# Side-chain changes in a minibinder against a DUF484 family protein

The target is a DUF484 family protein from Alphaproteobacteria.

Target sequence: MLSKKISLKQVEEYLRNNPDFFLNNPDILNSMKFPLSSNKECNETNNQVISFKDWLINNLKDKQKSIIENAKHNYFTQKKVHDAVISIIFKGKKDLFEFINNELPSFFDLAIINVITSKEDVSKEYGLIYASEEKINKVYNNNESLIMDAADESLGFYDEMNLKIYSNAIFSLKKEIFNSQSLLVFASKDRQFLTNRAFDLILFLSKIVQQRMKELQIGQ

Starting binder sequence: MRSQIEIVIEHAREVARALARAGGESALIVIEYNIDYLRRTYGDDAEEAVRIYEEAADIIRSQ

Folding the sequences together gives this model.
């Protein structure tokens, strides 16, 4: 009979500090009980346990399924990106913003992709969002900088869209495009831009759109 | 049955041809991104796809 009881935390710490414990004590695994699956919701209503061997097989199967699903997702995402960028670089002056505004958002499950300019004539010509220089300057940073954060409703960029925008990515276009500060925005009704997971992709798309606008002499 | 890398290589040929026809700096930016993506995602397995894009870039730069 033990004179002292061992806490769960002490057991966890011992096993973390002694990773060869089961190598040196393999018979213990044969008497241990393991959960049926990695899906913990099932354990509340079903008290199923399995052997170590079966547990290991199930975990390897689950890991294999996860790897396969990740590979399929990566391929599909890559194809969508390629389809989008090929469309951008082949669009002409009039068709570019029709594609960016009306089709490109659905490629990436976004609500809005557009340019914000203080040039009212350019805004009307290409269907861009108009905003005052003052409002643009509040968020404009260095040329080609990208900021991803919660959308600031006080700026009013999306007021005419009648959509509730939760987060956005804002790319500061090179000043030479319109001879003024202007923005390329990617707006989401979701938390998508509260993390930096999409940063590299959005930066890439922003640079492609900016370069195509330059090639087509948009705003000149 | 085709492996995933073989599909990636065939896709790279199609995209690289389109980029070489389009030309310009926008096509070079796409090529640079695609090469970086391939190296990060597939490592050495993507070497042939990378070469396809590098050849397209050389064609574009020679224009």
């Amino acid at each position: 009979m033990l004179s002292k009881k061992i806490s769960l935390k002490q057991v966890e710490e011992y096993l973390r500090n002694n990773p060869d414990f089961f190598l040196n004590n393999p018979d213990i695994l044969n008497s241990m009980k393991f959960p049926l699956s990695s899906n913990k919701e099932c354990n509340e209503t079903n008290n199923q346990v399995i052997s170590f061997k079966d547990w290991l097989i199930n975990n390897l199967k689950d890991k294999q399924k996860s790897i396969i699903e990740n590979a399929k997702h990566n391929y599909f995402t890559q194809k969508k990106v390629h389809d989008a960028v090929i469309s951008i670089i082949f669009k002409g002056k009039k068709d570019l913003f029709e594609f960016i505004n009306n089709e490109l958002p659905s490629f990436f499950d976004l609500a809005i992709i557009n340019v914000i300019t203080s040039k009212e004539d350019v805004s009307k010509e290409y269907g861009l969002i108009y905003a005052s220089e003052e409002k643009i300057n509040k968020v404009y940073n260095n040329n080609e900088s990208l900021i991803m954060d919660a959308a600031d409703e006080s700026l009013g960029f999306y007021d005419e869209m009648n959509l509730k925008i939760y987060s956005n990515a804002i790319f500061s276009l090179k000043k030479e495009i319109f001879n003024s500060q202007s923005l390329l925005v990617f707006a989401s009704k979701d938390r998508q831009f509260l993390t930096n997971r999409a940063f590299d992709l959005i930066l890439f798309l922003s640079k492609i759109v900016q370069q195509r606008m330059k090639e087509l002499q948009i705003g000149q | 049955m085709r492996s995933q890398i073989e599909i990636v290589i065939e896709h790279a040929r199609e995209v690289a041809r389109a980029l070489a026809r389009a030309g310009g700096e926008s096509a070079l930016i796409v090529i640079e991104y695609n090469i970086d993506y391939l190296r990060r995602t597939y490592g050495d397995d993507a070497e042939e796809a990378v070469r396809i894009y590098e050849e397209a870039a050389d064609i574009i730069r020679s224009q």

All structures and binding outcomes here are computational predictions, and none has been measured.

## 1. E25Q

Glu25, in the binder's second helix, rests against target Gln211 and makes a backbone hydrogen bond with target Glu215. The change E25Q is predicted to be tolerated, with no real gain, so the starting design remains the reference. Glutamine keeps both contacts, which suggests that neither needs the negative charge.

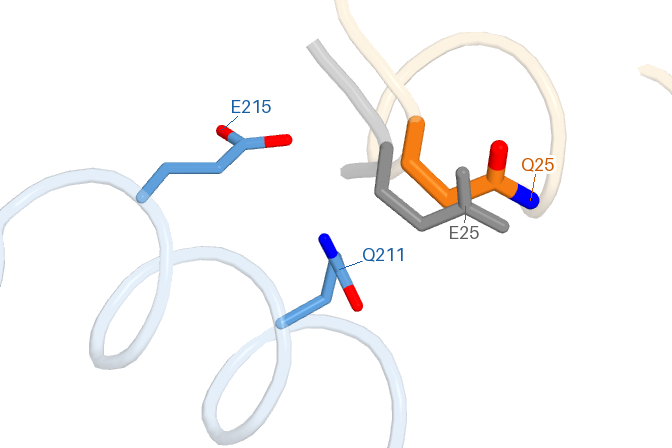
E25Q beside target Gln211 and Glu215, with the old side chain gray, the new one orange and target residues blue. Throughout, dashed lines are the polar contacts of just the one model drawn; the text follows the consensus of the predictions, so the two can differ.

## 2. I7K and S26A

Ile7, in the binder's first helix, lies against target Tyr75. Binder Ser26 touches target Gln211 and has backbone and side-chain hydrogen bonds to target Glu215. The mutant comes out far ahead in the prediction and becomes the reference.

Lys7 still meets target Tyr75, while Ala26 gives up the side-chain bond and gains target Ile89. Binder Met1 reaches target Ile67, and binder Val15 replaces Leu19 against target Ile86. Alanine may suit its nonpolar neighbor, but this mutant cannot separate the two changes.

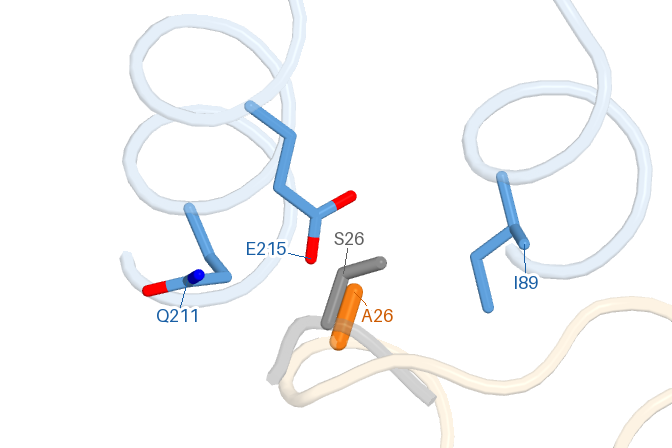
S26A with target Ile89, Gln211 and Glu215.

## 3. Q4F, H11W, V15Q and A26W

Binder Gln4 touches target Ala71, and binder His11 contacts target Tyr75, Lys79 and His82, hydrogen bonding to the last. Binder Val15 meets target His82 and Ile86, while Ala26 sits by target Ile89, Gln211 and Glu215.

The predicted effect is strongly negative, and the changes are dropped. No reliable bound arrangement emerges. The added aromatic bulk may prevent the helices from seating, though no single change can be blamed.

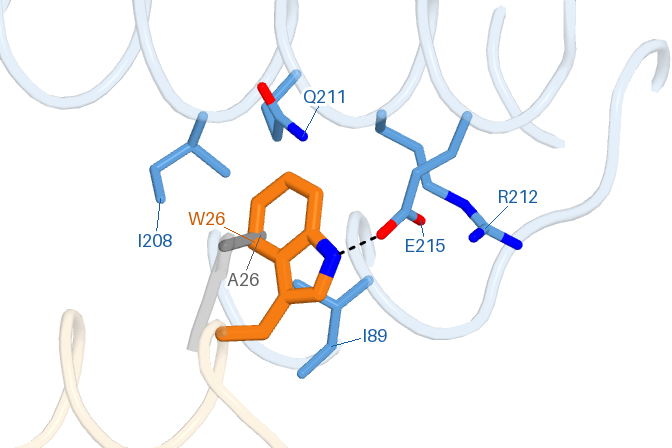
A26W with target Ile89, Ile208, Gln211, Arg212 and Glu215.

## 4. Q4L

Binder Gln4, next to target Ala71, now changes alone to leucine. This mutant ranks better and becomes the reference. Leu4 keeps that contact and adds target Tyr75, although binder Met1 leaves target Ile67. A nonpolar side chain probably suits a methyl group and an aromatic ring better than a polar amide does.

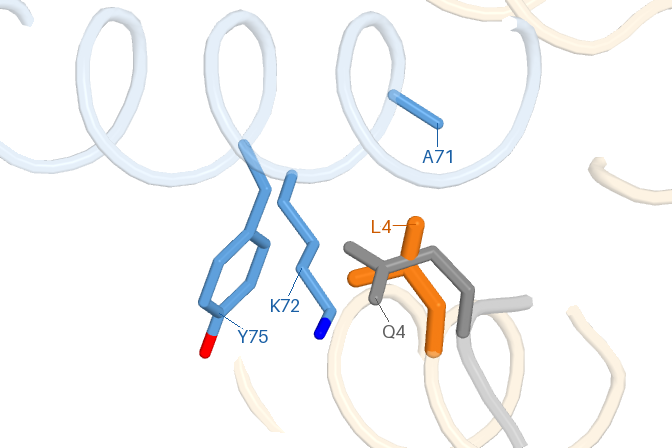
Q4L with target Ala71, Lys72 and Tyr75.

## 5. V30L

Val30, in the binder's second helix, nestles among target Val85, Phe204 and Ile208. With leucine here, the design comes out behind in the prediction, so valine stays.

Leu30 loses target Ile208, while binder Tyr33 gains target Gln78 and binder Glu25 forms a backbone hydrogen bond with target Glu215. Since valine and leucine are both hydrophobic, the likely issue is shape: the longer side chain seems to fit this patch less well.

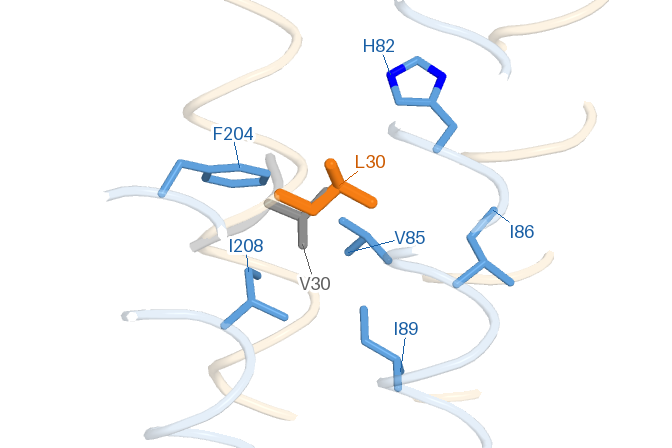
V30L amid target His82, Val85, Ile86, Ile89, Phe204 and Ile208.

## 6. L4K and A18T

Binder Leu4 lies against target Ala71 and Tyr75, whereas Ala18 only grazes target Ile86 and Phe90. The pair is predicted to be severely damaging and is discarded.

Thr18 meets its neighbors more fully, but Lys4 finds no lasting partner. Binder Lys7 and Val8 also lose target Tyr75, and binder His11 loses target Lys79. Removing leucine may loosen this end of the first helix, although threonine could contribute too.

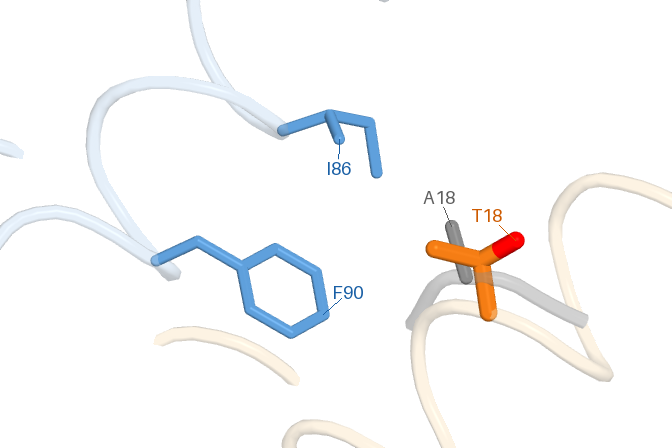
A18T with target Ile86 and Phe90.

## 7. A27W and Y42I

Binder Ala27 only brushes target Ile89, and binder Tyr42 makes similarly faint contact with target Ala71, Asn74 and Tyr75. The mutant ranks far worse, leaving the reference unchanged.

Trp27 reaches target Ile89, Ile208, Gln211, Arg212 and Glu215, hydrogen bonding to the last, and Ile42 touches target Ala71. However, binder Val15, Glu25 and Ala26 lose target Ile86, Gln211 and Ile89, respectively. The large ring may gain its contacts by displacing neighbors, though its effect is not isolated.

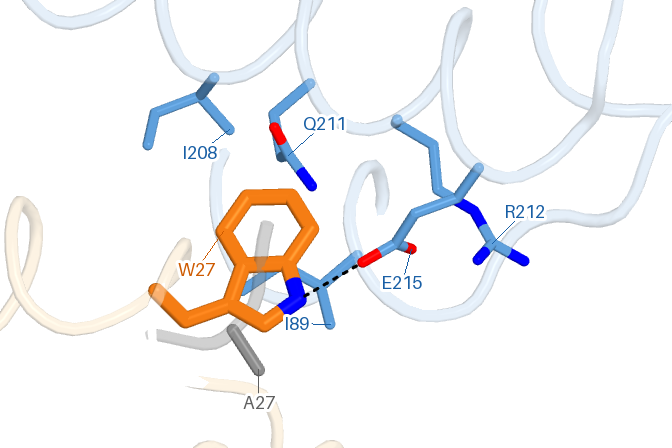
A27W with target Ile89, Ile208, Gln211, Arg212 and Glu215.

## 8. M1S

Met1, at the binder's tip, lightly touches target Ile68 and Ala71. Serine ranks about level with it and is not adopted. Ser1 has no persistent contact with the target, suggesting that methionine's light touch contributes little.

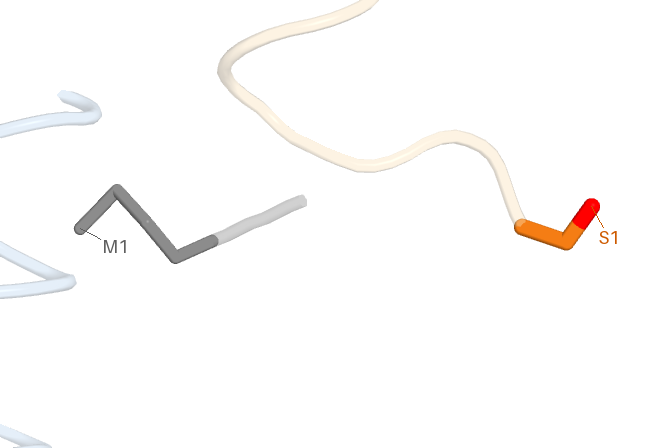
M1S, with the old binder laid onto the new pose and no target residue near enough to draw.

## 9. A18V, E25S, A26K and Y33F

Binder Ala18 skims target Ile86 and Phe90, Glu25 meets target Gln211, Ala26 sits by target Ile89, Gln211 and Glu215, and Tyr33 leans on target Phe204. Together the changes come out far behind in the prediction, and none is kept.

Val18 packs more fully, Phe33 retains its partner, and Ser25 nearly loses contact. Lys26 forms a salt bridge with target Glu215 but lies close to the positive target Arg212. Binder Arg40 also pairs with target Asp200, while binder Val15 loses target Ile86. Repulsion and lost packing may outweigh the salt bridges, but the individual effects are unknown.

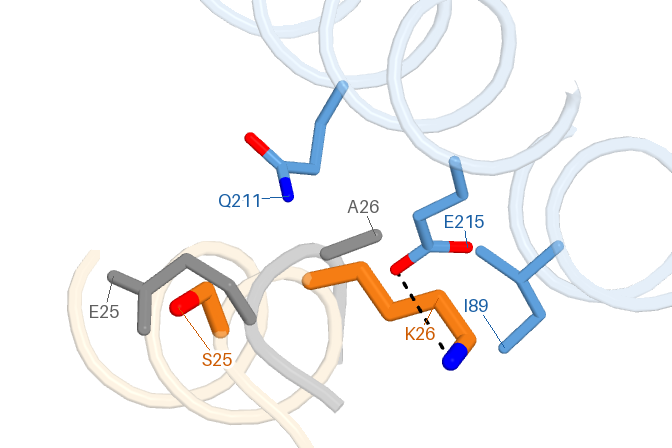
A26K and E25S with target Ile89, Gln211 and Glu215.

## 10. Y42K

Binder Tyr42, just within reach of target Ala71, Asn74 and Tyr75, becomes lysine. The predicted effect is negative, so tyrosine is retained. Lys42 holds no stable contact with the target. The ring may provide useful cover at this edge, which would also fit the poor showing of the mutant containing Y42I.

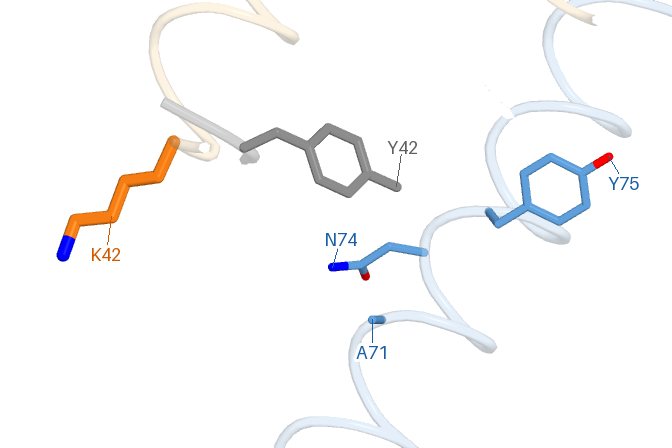
Y42K with target Ala71, Asn74 and Tyr75.

## 11. I5M, I29M, N34S and T41N

Binder Ile5 has no regular target partner, while Ile29 touches target Phe204, Ile208 and Gln211. Binder Asn34 packs against and hydrogen bonds to target His82, and Thr41 touches target Asn74. The combination is predicted to be highly advantageous and becomes the reference.

Met5 remains unengaged, and Met29 trades target Phe204 for Lys207. Ser34 keeps the hydrogen bond with less bulk, and Asn41 adds one to target Asn74. Nearby, binder Tyr37 gains target Asn74, and binder Tyr42 settles against target Ala71 and bonds to its backbone. Closer polar pairing along the second helix may explain the gain, but the credit belongs to the set.

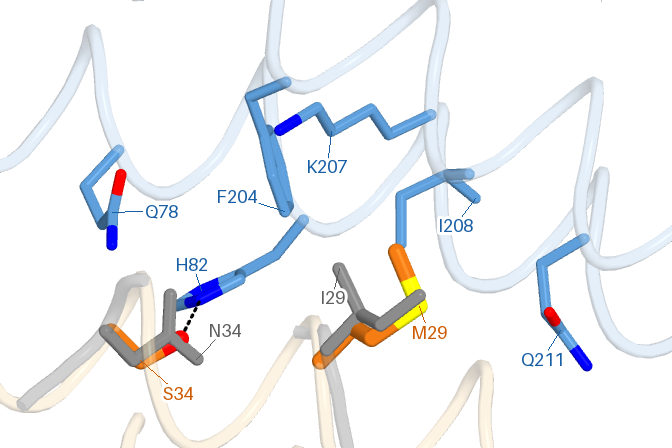
I29M and N34S with target Gln78, His82, Phe204, Lys207, Ile208 and Gln211.

## 12. A26S

Binder Ala26 now touches target Gln211 and has a backbone hydrogen bond with target Glu215. Restoring serine is neutral in the prediction, and alanine stays. Ser26 regains the side-chain bond to target Glu215 without evident benefit. Either small residue seems acceptable, hinting that I7K mattered in mutant 2, although the surrounding sequence has since changed.

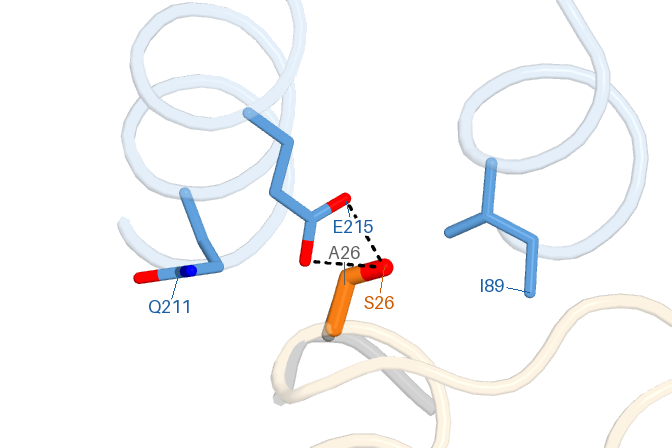
A26S with target Ile89, Gln211 and Glu215.

## 13. G24S

Gly24, in the loop between the binder's first and second helices, makes only glancing contact with target Glu215. The serine mutant ranks about the same and is not carried forward. Its contact is equally faint, so the added side chain probably has little to engage.

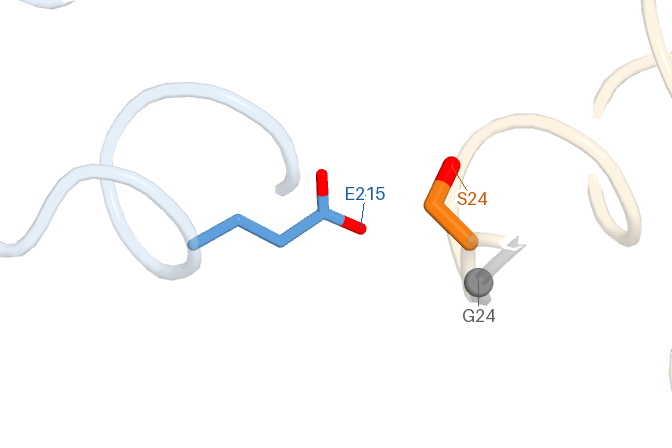
G24S with target Glu215.

## 14. M1G

In the current reference, binder Met1 rests on target Ile68. Changing it to glycine is predicted to be tolerated without advantage, and the reference stands. The contact disappears, which, together with M1S, suggests that this terminal side chain is dispensable.

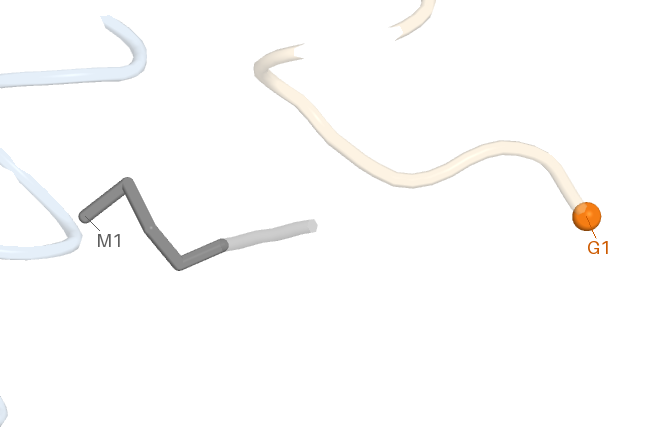
M1G, with the old binder laid onto the new pose and no target residue near enough to draw.

## 15. S34V

Binder Ser34 hydrogen bonds to target His82. Valine in its place ranks far worse and is rejected. Val34 touches the histidine, but its side chain cannot hydrogen bond. Binder Val15 also loses target His82, while target Asn74 loses its contact with binder Tyr37 and its bond to binder Asn41. A polar partner for the histidine, whether serine or asparagine, probably helps align the second helix.

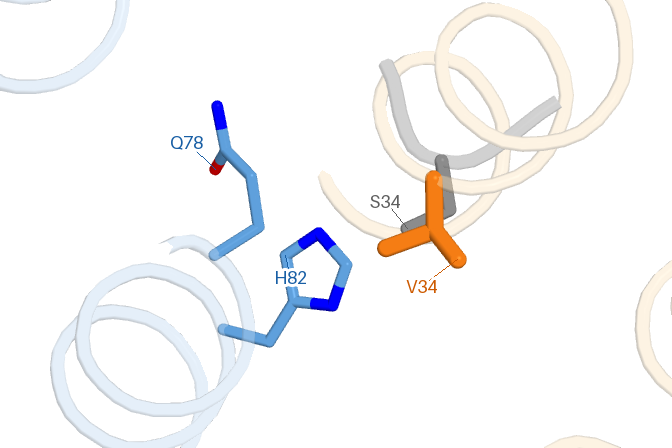
S34V with target Gln78 and His82.

## What the predictions favor

The best design is mutant 11, which carries Q4L, I5M, I7K, S26A, I29M, N34S and T41N. It ranks far better than the start, and its interface is predicted with confidence.

Final binder sequence: MRSLMEKVIEHAREVARALARAGGEAALMVIEYSIDYLRRNYGDDAEEAVRIYEEAADIIRSQ

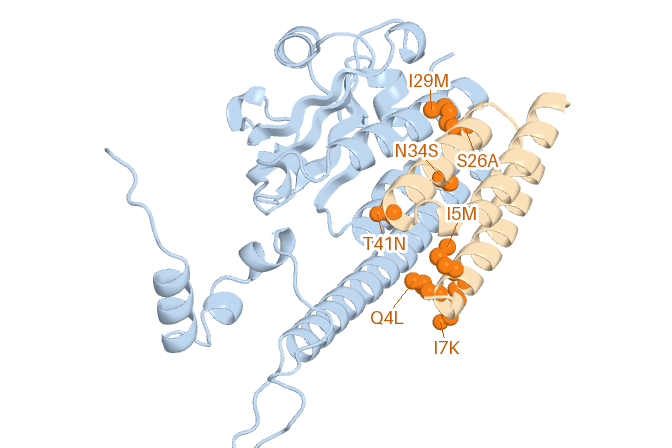
The whole final complex, with the target pale blue, the binder pale orange and side chains that differ from the start as orange spheres.

On the binder's first helix, the predictions favor nonpolar leucine at position 4, joining Lys7 and Val8 around target Tyr75. Binder His11 bonds to target His82, while Val15, Ala18 and Ala22 cover the hydrophobic patch of target Ile86, Ile89 and Phe90. Of these positions, only 4 is tested alone.

On the second helix, they favor a small residue at 26, compact valine at 30 against target Val85, Phe204 and Ile208, a small hydrogen-bonding residue at 34 facing target His82, and tyrosine at 42. Binder Tyr33 and Tyr37 supply aromatic packing, while Met29 and Asn41 are supported only as part of a set. Positions 1, 24 and 25 accept the single changes tried.

The predictions argue against leucine at 30, valine at 34 and lysine at 42. Less certainly, because the changes come in groups, they disfavor lysine at 4, larger residues at 18, and bulk at 26 or 27. Against this target, extra contacts count for little when the neighboring packing is lost.